Mutating a minibinder against a leucine-rich repeat protein

The target is a leucine-rich repeat domain-containing protein from Bacteroidota.

Target sequence: MKTILFFFILINISAFGQEFNSIEQAEKNPNKVKILDLSNQNLKTLPTQISKYRNLKEIDLGQNPNLNLEQSFNILKNNIKLKTIYLQENNLENLPLNISEIKNLKELWLDENNFFEIPKGILKLEKLEYLRLFSNNISKISFTENDLPKLNSIDLCYNNFSDFPVELSKLKNLKYIIMWRSKVENITNEIGNLNKIKVLNLEGNSISQLPTEFSKLKQLEKLSLGNNSLETENLKPVWQLTNLKELEIDKNKISELPTGVSNLKKLKKLSIGINPLETIPKSISELTNLEQIGFVSLKNFNWTESFEIISKIKSLKRIGFPSCGLSKMPIGFEKLTQVKTFWLNGNSFDKSEQERLKKILPNAELKFN

Starting binder: MSDFTKKVSDDILEASKGNPDNPLFGYLVGKFIDYVKLYVPSEKKKELDLKELKEFVEEQEKKQKK

Computed backbone of the complex, before any changes:
Amino acid sequence: MKTILFFFILINISAFGQEFNSIEQAEKNPNKVKILDLSNQNLKTLPTQISKYRNLKEIDLGQNPNLNLEQSFNILKNNIKLKTIYLQENNLENLPLNISEIKNLKELWLDENNFFEIPKGILKLEKLEYLRLFSNNISKISFTENDLPKLNSIDLCYNNFSDFPVELSKLKNLKYIIMWRSKVENITNEIGNLNKIKVLNLEGNSISQLPTEFSKLKQLEKLSLGNNSLETENLKPVWQLTNLKELEIDKNKISELPTGVSNLKKLKKLSIGINPLETIPKSISELTNLEQIGFVSLKNFNWTESFEIISKIKSLKRIGFPSCGLSKMPIGFEKLTQVKTFWLNGNSFDKSEQERLKKILPNAELKFN
Amino acid sequence: MSDFTKKVSDDILEASKGNPDNPLFGYLVGKFIDYVKLYVPSEKKKELDLKELKEFVEEQEKKQKK
Repeated sequence: MKTILFFFILINISAFGQEFNSIEQAEKNPNKVKILDLSNQNLKTLPTQISKYRNLKEIDLGQNPNLNLEQSFNILKNNIKLKTIYLQENNLENLPLNISEIKNLKELWLDENNFFEIPKGILKLEKLEYLRLFSNNISKISFTENDLPKLNSIDLCYNNFSDFPVELSKLKNLKYIIMWRSKVENITNEIGNLNKIKVLNLEGNSISQLPTEFSKLKQLEKLSLGNNSLETENLKPVWQLTNLKELEIDKNKISELPTGVSNLKKLKKLSIGINPLETIPKSISELTNLEQIGFVSLKNFNWTESFEIISKIKSLKRIGFPSCGLSKMPIGFEKLTQVKTFWLNGNSFDKSEQERLKKILPNAELKFN
Repeated sequence: MSDFTKKVSDDILEASKGNPDNPLFGYLVGKFIDYVKLYVPSEKKKELDLKELKEFVEEQEKKQKK
């Protein structure tokens, strides 16, 4: 009786378990194997039993720098439901061409390898939607019109691009380009050919100018240019990107926002901290969809005027001005009755001032820590 | 610690000059949390990255209090 109940419990547990971390475990229920994590197992070859896991969707082969990938892909081509391969931290400089035989692959993770170029074998992956090349040594890319026809998102963070890779425009379905800290200095007018992208993240590069044709990125919904070397006049093309919902320009050399900021009628989030800003334009009150503003570490900022201006933005829900050197809240804070949350950490408000502010806006959450 | 977390931690330390009270420390921690949440598709990989970042932050804050 107890033995039968114990077996019933084990059968029920196996019905919920779809992730396996060893071949020994997986061989007990090969048809149940959907996720196989063989990462960091000092593999030299892929176990041939894997070709029999007919429901395998995802395999992690990361941290196996001695793994024979040609042999591995010859096995994995038989896993017709396989959609995701992780190959991070494998000390790779290239991939064998037979990766193209894994025809249903949708996601490929190549993070933290030694690639200098995009491996040629992946260009024939007709169903690939997500390519991650985080932390490699890539400085150039080359595509033809028919390469990666379904690629939607590419991550090229922590690479070595001196020039923005405008060849990405050959990828017809590309919508998301994530390129943090990739040493980008130069962006040419050909960037305007990326007119279907929705997200461009260039945080932490060395960008000091945007080309005129940057204004052709009309479908952009999120633009991240924080932690670059942009001055006020260098942002001129940005004010024509009328589909923007989120703009991050923190940590640049921006001394003012021009009245053209009001063109961004769809804007929901604006981050402008860590800049030599002293004011905002009155026209910012025309941003009737704006829900969040970030003012991190603004020194010498005219808070009283700015509170008056933004108090007119009825959609505003969250404001952050951490690390602004404040010990007393400036006059006009009481006008921000529409705001639900204030991020005020890293200032010098004492307990008396904090209690005073809670009484002034009793319905707001004030985050002093 | 993964090479991702080492790279991120080194960037944060360099920008903040090793001081968690530097505004750049919190700024960059926040940006990397957002990166993980928005652009890492695997929930398992998200949890690991966020755990390692949290441990890094806690370690730096302990050093500050000594």

Every structure and binding outcome here comes from prediction, and nothing has been measured.

The starting binder is our first template, the design to beat. In its second helix, Leu28 has no steady contact, while Tyr35 hydrogen-bonds to the target's Arg132 and Asp155 and lies against Phe134, Ile178 and Trp180. Is Leu28Phe with Tyr35Met likely to make the binder stickier?

No, it is predicted to be less sticky. The mutant finds no reliable placement on the target. Methionine cannot replace the tyrosine's hydroxyl, a plausible cause, though Leu28Phe may contribute.

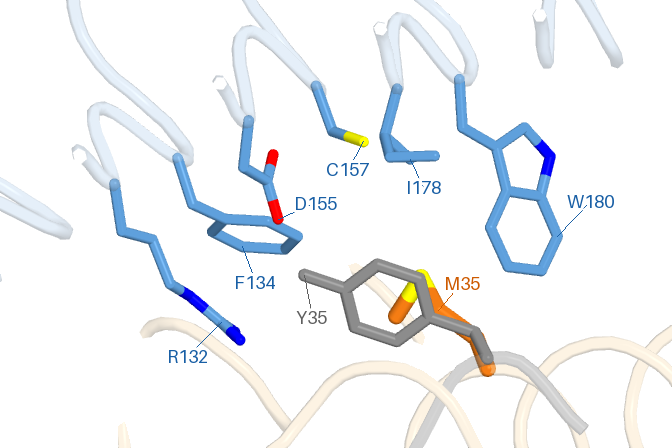
Tyr35Met, with the old side chain gray, the new one orange, and target residues including Arg132, Asp155 and Trp180 blue. Here and below, any dashes link polar atoms that lie close in one sampled model; some don't hold up in repeat predictions, and the text doesn't count them.

The binder's Ser2 has no regular partner, Phe32 rests on target Trp180, and Lys44 forms salt bridges with target Glu19 and Asp37. Can you tell me whether binding gets worse or better with Ser2Glu, Phe32Ser and Lys44Phe?

Far worse, says the prediction. No dependable complex emerges, perhaps because an aromatic contact and a well-placed positive charge disappear together.

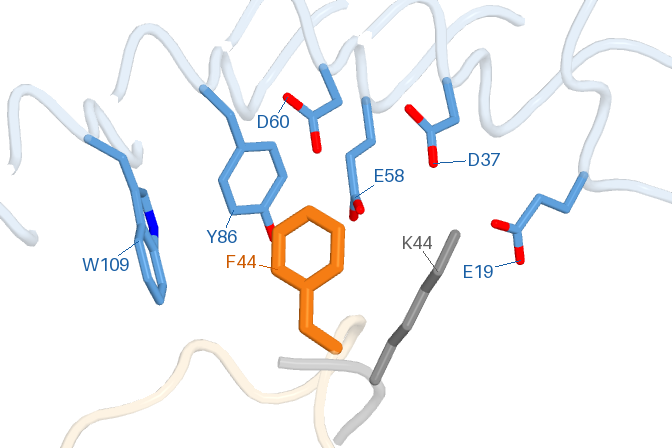
Lys44Phe, overlaid on the template's pose, near target Glu19, Asp37 and Asp60.

Binder Val40, in the loop after the second helix, touches target Trp109, while Tyr35 bonds to target Arg132 and Asp155. After Tyr35Trp and Val40Phe, does the binder attach better?

No, it is expected to attach far less well. Its position becomes uncertain. Both side chains grow and the hydroxyl goes, so crowding and lost hydrogen bonds are reasonable suspects.

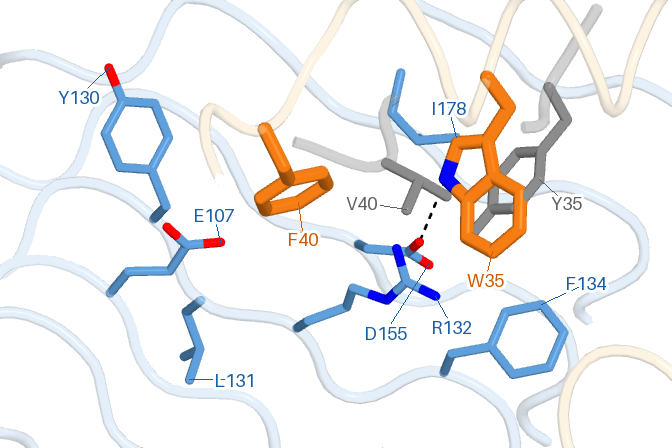
Tyr35Trp and Val40Phe among target Tyr130, Arg132, Phe134 and Asp155.

Return to binder Phe32, on target Trp180, and binder Lys44, paired with target Glu19 and Asp37. Would ordering Phe32Tyr with Lys44Arg give us a better binder?

No, an equivalent one by prediction, so the template stays. Tyr32 keeps the ring contact, and Arg44 also reaches target Asp60. Elsewhere, gains include a hydrogen bond from binder Ser42 to target Tyr86, and losses include one from binder Phe4 to target Glu112. These shifts may cancel out.

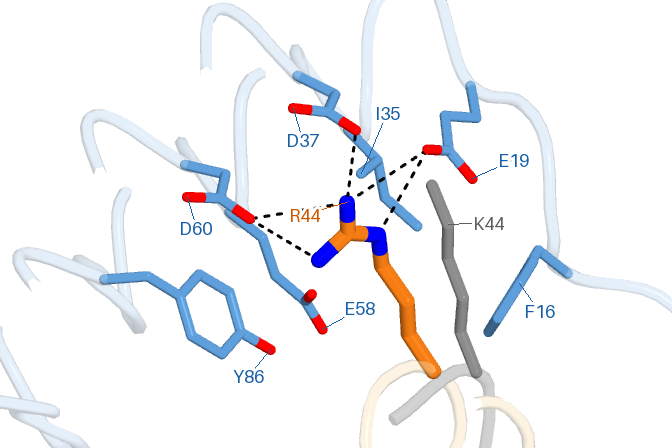
Lys44Arg beside target Glu19, Asp37, Glu58 and Asp60.

Along the binder's second helix, Leu24 touches target Lys251 and Leu28 lacks a steady partner. Binder Tyr27 hydrogen-bonds to target Glu203 and lies against Asp250 and Ile274. Do Leu24Met, Tyr27Arg and Leu28His make this a weaker binder?

Yes, much weaker in the prediction. The mutant cannot be placed with confidence. Arginine might seem suited to the nearby acids, but it may be a poor substitute for the ring's packing.

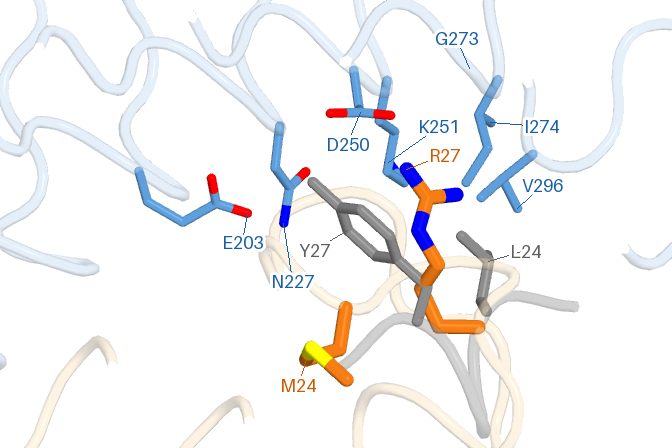
Tyr27Arg and Leu24Met, overlaid on the template's pose, near target Glu203, Asp250 and Lys251.

Binder Tyr39 makes a backbone hydrogen bond with target Tyr130 and covers Ile178 and Val199, while binder Tyr27 bonds to target Glu203. Is Tyr27Arg with Tyr39Gln likely to make the binder stickier?

No, it is computed to be far less sticky. No clear binding arrangement remains. Glutamine probably covers those hydrophobic residues poorly, though its effect cannot be separated from the arginine's.

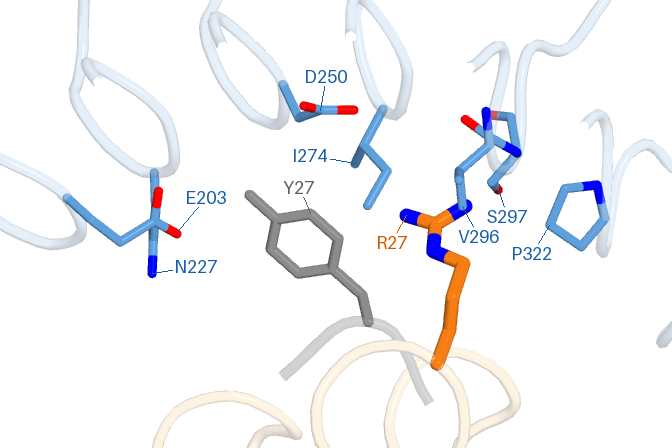
Tyr27Arg, overlaid on the template's pose, beside target Glu203, Asp250 and Ile274.

The binder's Phe32 and Val40 lean on the target's Trp180 and Trp109, respectively. Does binding get worse or better with Phe32Leu and Val40Ala?

Worse, according to the prediction. The docking is uncertain. Both replacements are nonpolar but smaller, suggesting that at least one of those tryptophans needs more surface against it.

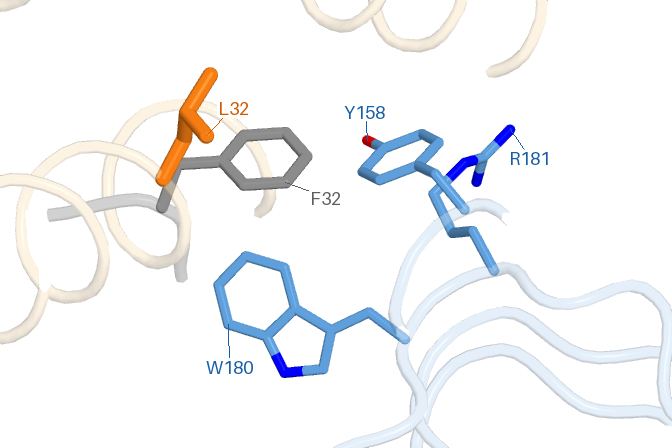
Phe32Leu with target Tyr158, Trp180 and Arg181.

Lys7, in the binder's first helix, lies along target Ser135 and Tyr158, and Pro41, in its loop, meets target Trp109 and Tyr130. Could you say whether the binder attaches better after Lys7Tyr and Pro41Trp?

No, it is predicted to attach much less well. It has no trustworthy pose. Proline restricts the backbone, so a bulky tryptophan could both loosen and crowd the loop, and Lys7Tyr may carry its own cost.

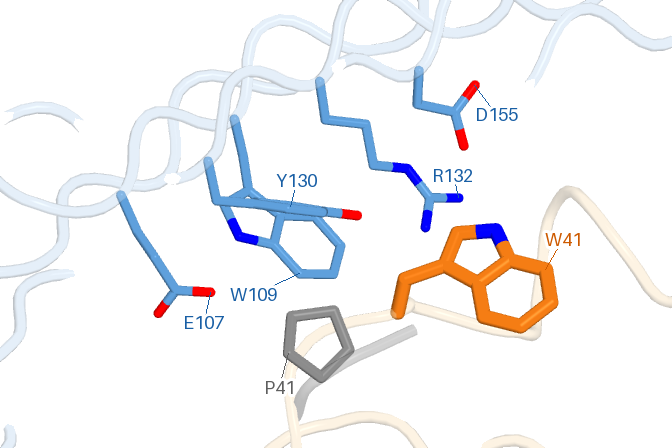
Pro41Trp, overlaid on the template's pose, near target Glu107, Trp109 and Tyr130.

Consider the binder's Lys7, against target Ser135 and Tyr158, and its Lys44, bridging to target Glu19 and Asp37. Would ordering Lys7Met with Lys44Asn give us a better binder?

No, a far worse one is expected. The prediction settles on no convincing complex. Both mutations remove positive charge, and short, neutral asparagine cannot make salt bridges, which may explain the loss.

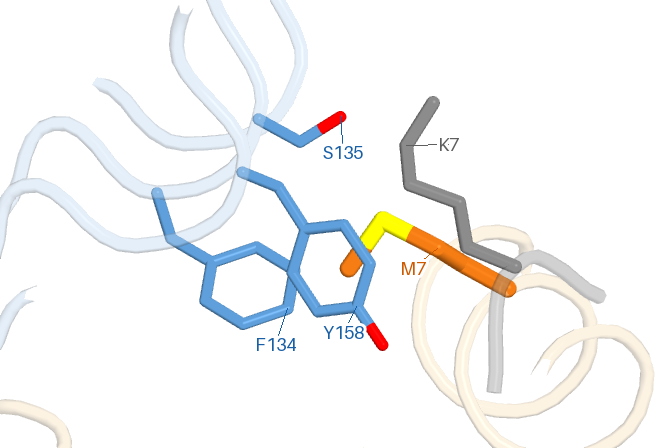
Lys7Met, overlaid on the template's pose, with target Phe134, Ser135 and Tyr158.

Binder Val8 only grazes target Tyr158, Tyr27 bonds to target Glu203, and Tyr39 covers target Ile178 and Val199. Do Val8Leu, Tyr27Arg and Tyr39Phe weaken the binder?

Yes, predicted binding is far weaker. The placement is again unreliable. Each mutant carrying Tyr27Arg fares badly, which casts suspicion on it, although it always comes with other mutations.

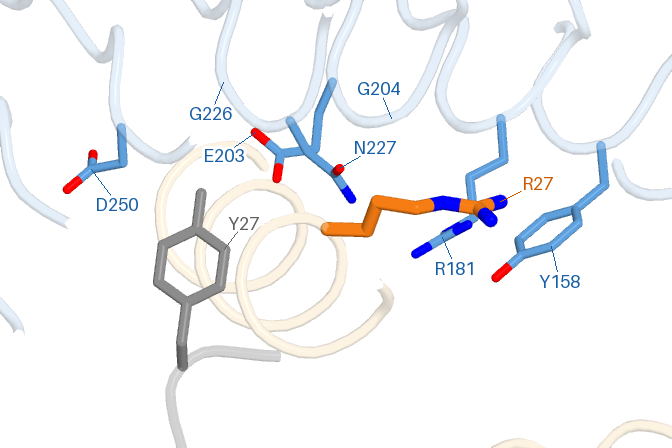
Tyr27Arg, overlaid on the template's pose, near target Glu203, Asn227 and Asp250.

Binder Leu24 and Tyr27 together contact the target's Glu203, Asp250, Lys251 and Ile274. Is Leu24Phe with Tyr27His likely to make the binder stickier?

No, far less sticky as modelled. No well-defined interface appears. Histidine may be too short to reach where tyrosine does, or phenylalanine may fit poorly beside target Lys251.

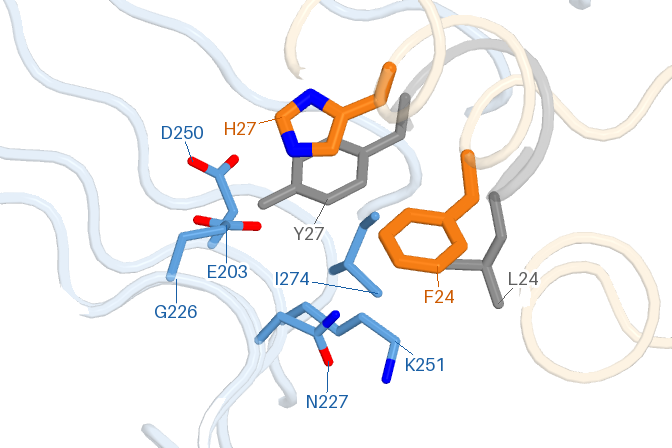
Leu24Phe and Tyr27His, overlaid on the template's pose, with target Glu203, Lys251 and Ile274.

Binder Tyr35 and Tyr39 both rest on target Ile178, and binder Ser42 brushes target Tyr86 and Trp109. Can you tell me whether binding gets worse or better with Tyr35Val, Tyr39Trp and Ser42Tyr?

Much worse, by prediction. The bound position is in doubt. Valine lacks the reach and hydroxyl of Tyr35, and the larger rings may add crowding.

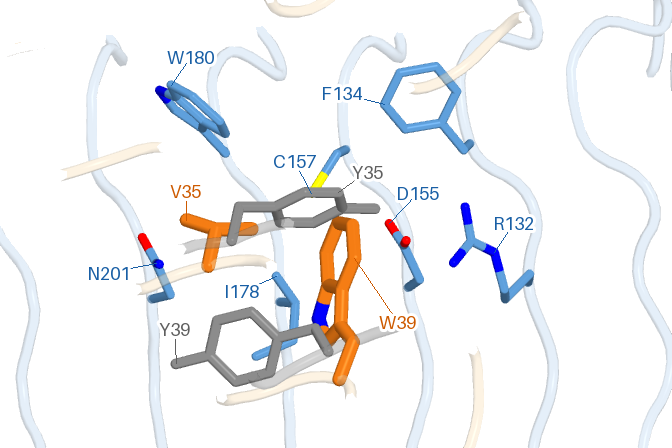
Tyr39Trp and Tyr35Val among target Arg132, Asp155, Ile178 and Trp180.

Binder Asp3 sits near the similarly charged target Glu89 and Glu112. Pro23 touches target Ser297 and Ser323, and Lys44 pairs with target Glu19 and Asp37. After Asp3Tyr, Pro23Leu and Lys44Arg, does the binder attach better?

Yes, it is predicted to attach better, and this mutant becomes the template. Tyr3 only skims those glutamates, Leu23 meets target Ile274 and Ser297, and Arg44 bridges target Glu19, Asp37, Glu58 and Asp60. Binder Tyr27, Tyr39 and Ser42 gain hydrogen bonds to target Asp250, Lys222 and Tyr86, respectively. Relieved repulsion, new hydrophobic contact and arginine's broad charged group could all help. Since Lys44Arg brings no net gain alongside Phe32Tyr, we cannot simply credit the arginine.

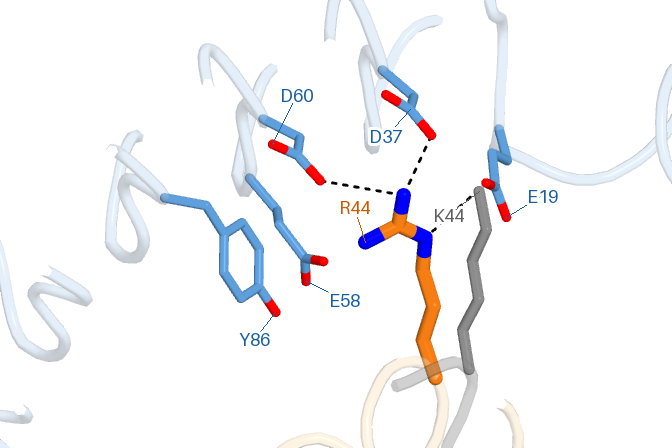
Lys44Arg with target Glu19, Asp37, Glu58, Asp60 and Tyr86.

In this template, Phe32 still rests on target Trp180, and Asp49, in the third helix, has no lasting contact. Would ordering Phe32Tyr with Asp49Phe give us a better binder?

Yes, a far better one by prediction, and both mutations join the template. Tyr32 stays on target Trp180 and hydrogen-bonds to Tyr158, while binder Phe49 lies against target Trp109. Binder Tyr3 now bonds to target Asp111, and both it and Lys7 touch target Phe134. The earlier mutant with Phe32Tyr makes no headway, so swapping an acid for a ring at position 49 may matter more. However, the Tyr32 hydrogen bond is also new here, so the credit remains uncertain.

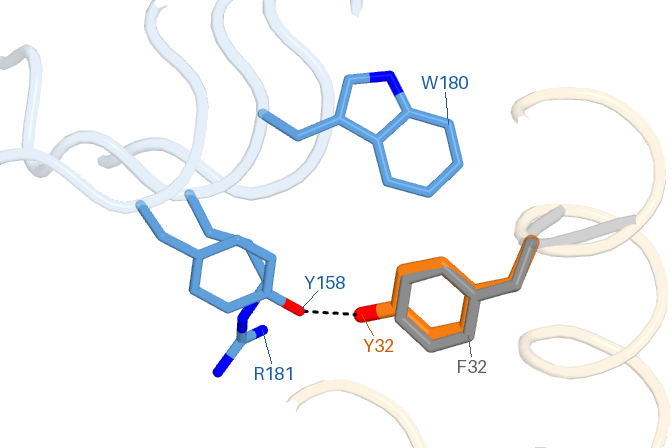
Phe32Tyr beside target Tyr158, Trp180 and Arg181.

Binder Tyr27 now lies across target Asp250, Lys251 and Ile274, with Phe49 on target Trp109. Do Tyr27Asp and Phe49Trp make this a weaker binder?

Yes, it is computed to be weaker, and the template stays. Trp49 touches target Trp109 and Arg132, but Asp27 puts a negative charge beside target Asp250. Binder Lys31 loses its salt bridge to target Glu248, and Tyr35 its contact with target Phe134. Repulsion and lost ring packing at position 27 seem the likeliest causes.

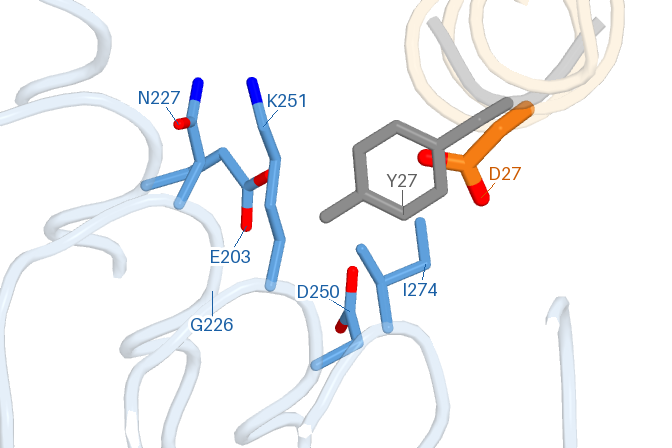
Tyr27Asp near target Glu203, Asp250, Lys251 and Ile274.

Binder Lys7 runs along target Phe134 and Tyr158. Binder Lys45 pairs with target Asp60 while lying against Tyr86 and Trp109. Is Lys7Tyr with Lys45Val likely to make the binder stickier?

No, it is expected to be far less sticky. Tyr7 touches target Ser135 and Tyr158, Val45 keeps its aromatic neighbors without the salt bridge, and binder Ser42 loses its packing against target Tyr86. Lysine offers both a hydrocarbon stem and a charged tip, and position 45 may need both.

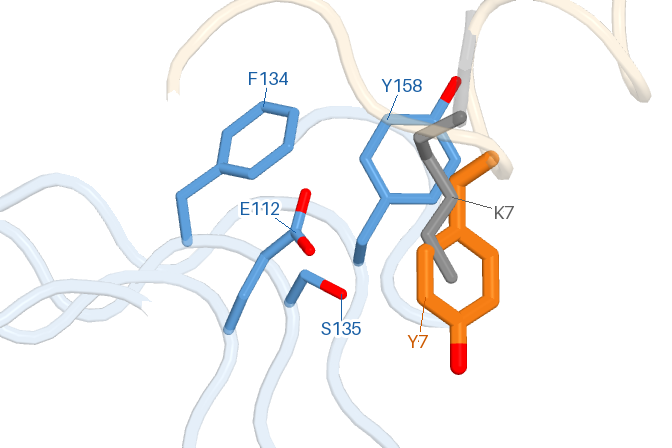
Lys7Tyr with target Glu112, Phe134, Ser135 and Tyr158.

Binder Tyr3 bonds to target Asp111 amid Gln88, Glu89, Glu112 and Phe134. Binder Lys45 pairs with target Asp60, and Phe49 touches target Trp109. Does binding get worse or better with Tyr3Glu, Lys45Glu and Phe49Tyr?

Far worse, the prediction says. Tyr49 preserves its contact, but Glu3 faces target Glu89 and Glu112, and Glu45 faces target Asp60. Binder Ser42 again loses packing against target Tyr86. Repulsion between like charges is the probable reason.

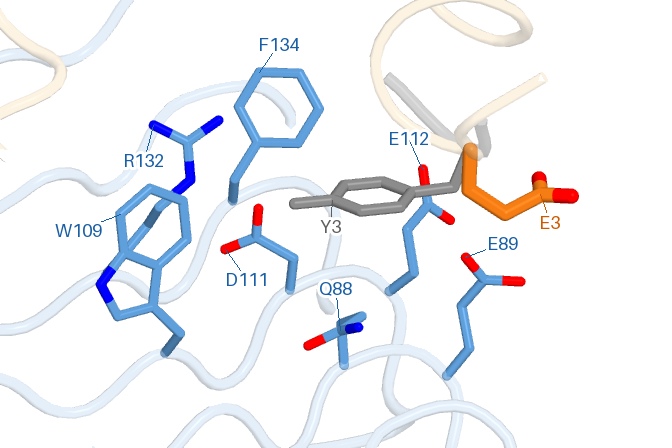
Tyr3Glu among target Glu89, Asp111, Glu112 and Phe134.

The best design overall carries Asp3Tyr, Pro23Leu, Phe32Tyr, Lys44Arg and Asp49Phe. It has a confidently modelled interface and is predicted to bind far better than the start.

Its sequence: MSYFTKKVSDDILEASKGNPDNLLFGYLVGKYIDYVKLYVPSERKKELFLKELKEFVEEQEKKQKK

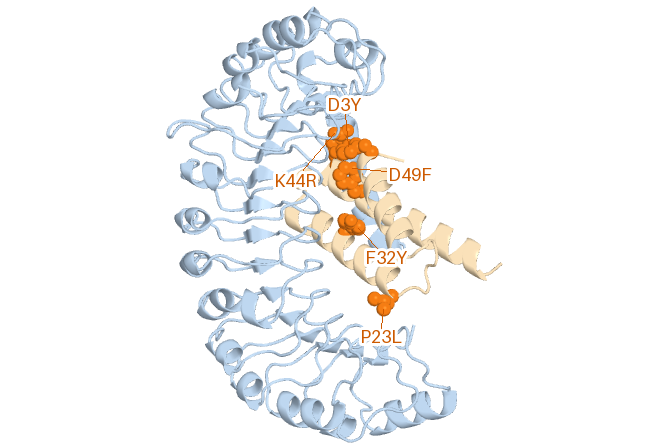
The whole final complex, with the target pale blue, the binder pale orange, and side chains that differ from the start as orange spheres.

What, then, does this target want from a binder? The predictions favor positive side chains opposite its acidic clusters: Arg44 and Lys45 around target Asp60, and Lys31 against target Glu203, Glu248 and Asp250. They favor tyrosine where a ring can pack and a hydroxyl can bond, at binder positions 3, 32 and 35, and they retain the rings of Tyr27 and Tyr39. Nonpolar side chains suit target Trp109, which the binder's Val40, Pro41 and Phe49 surround, and target Ile274, which binder Leu23 meets. In the first helix, the favored design keeps Phe4 and Lys7 against target Phe134, and Asp11 paired with target Arg181.

The predictions disfavor acids at binder positions 3, 27 and 45, removing the positive charges at 7, 44 and 45, replacing the tyrosines at 27, 35 and 39, shrinking residue 32, and adding bulk to the loop at 40 to 42. Because every mutant combines mutations, each preference for a single position remains an inference.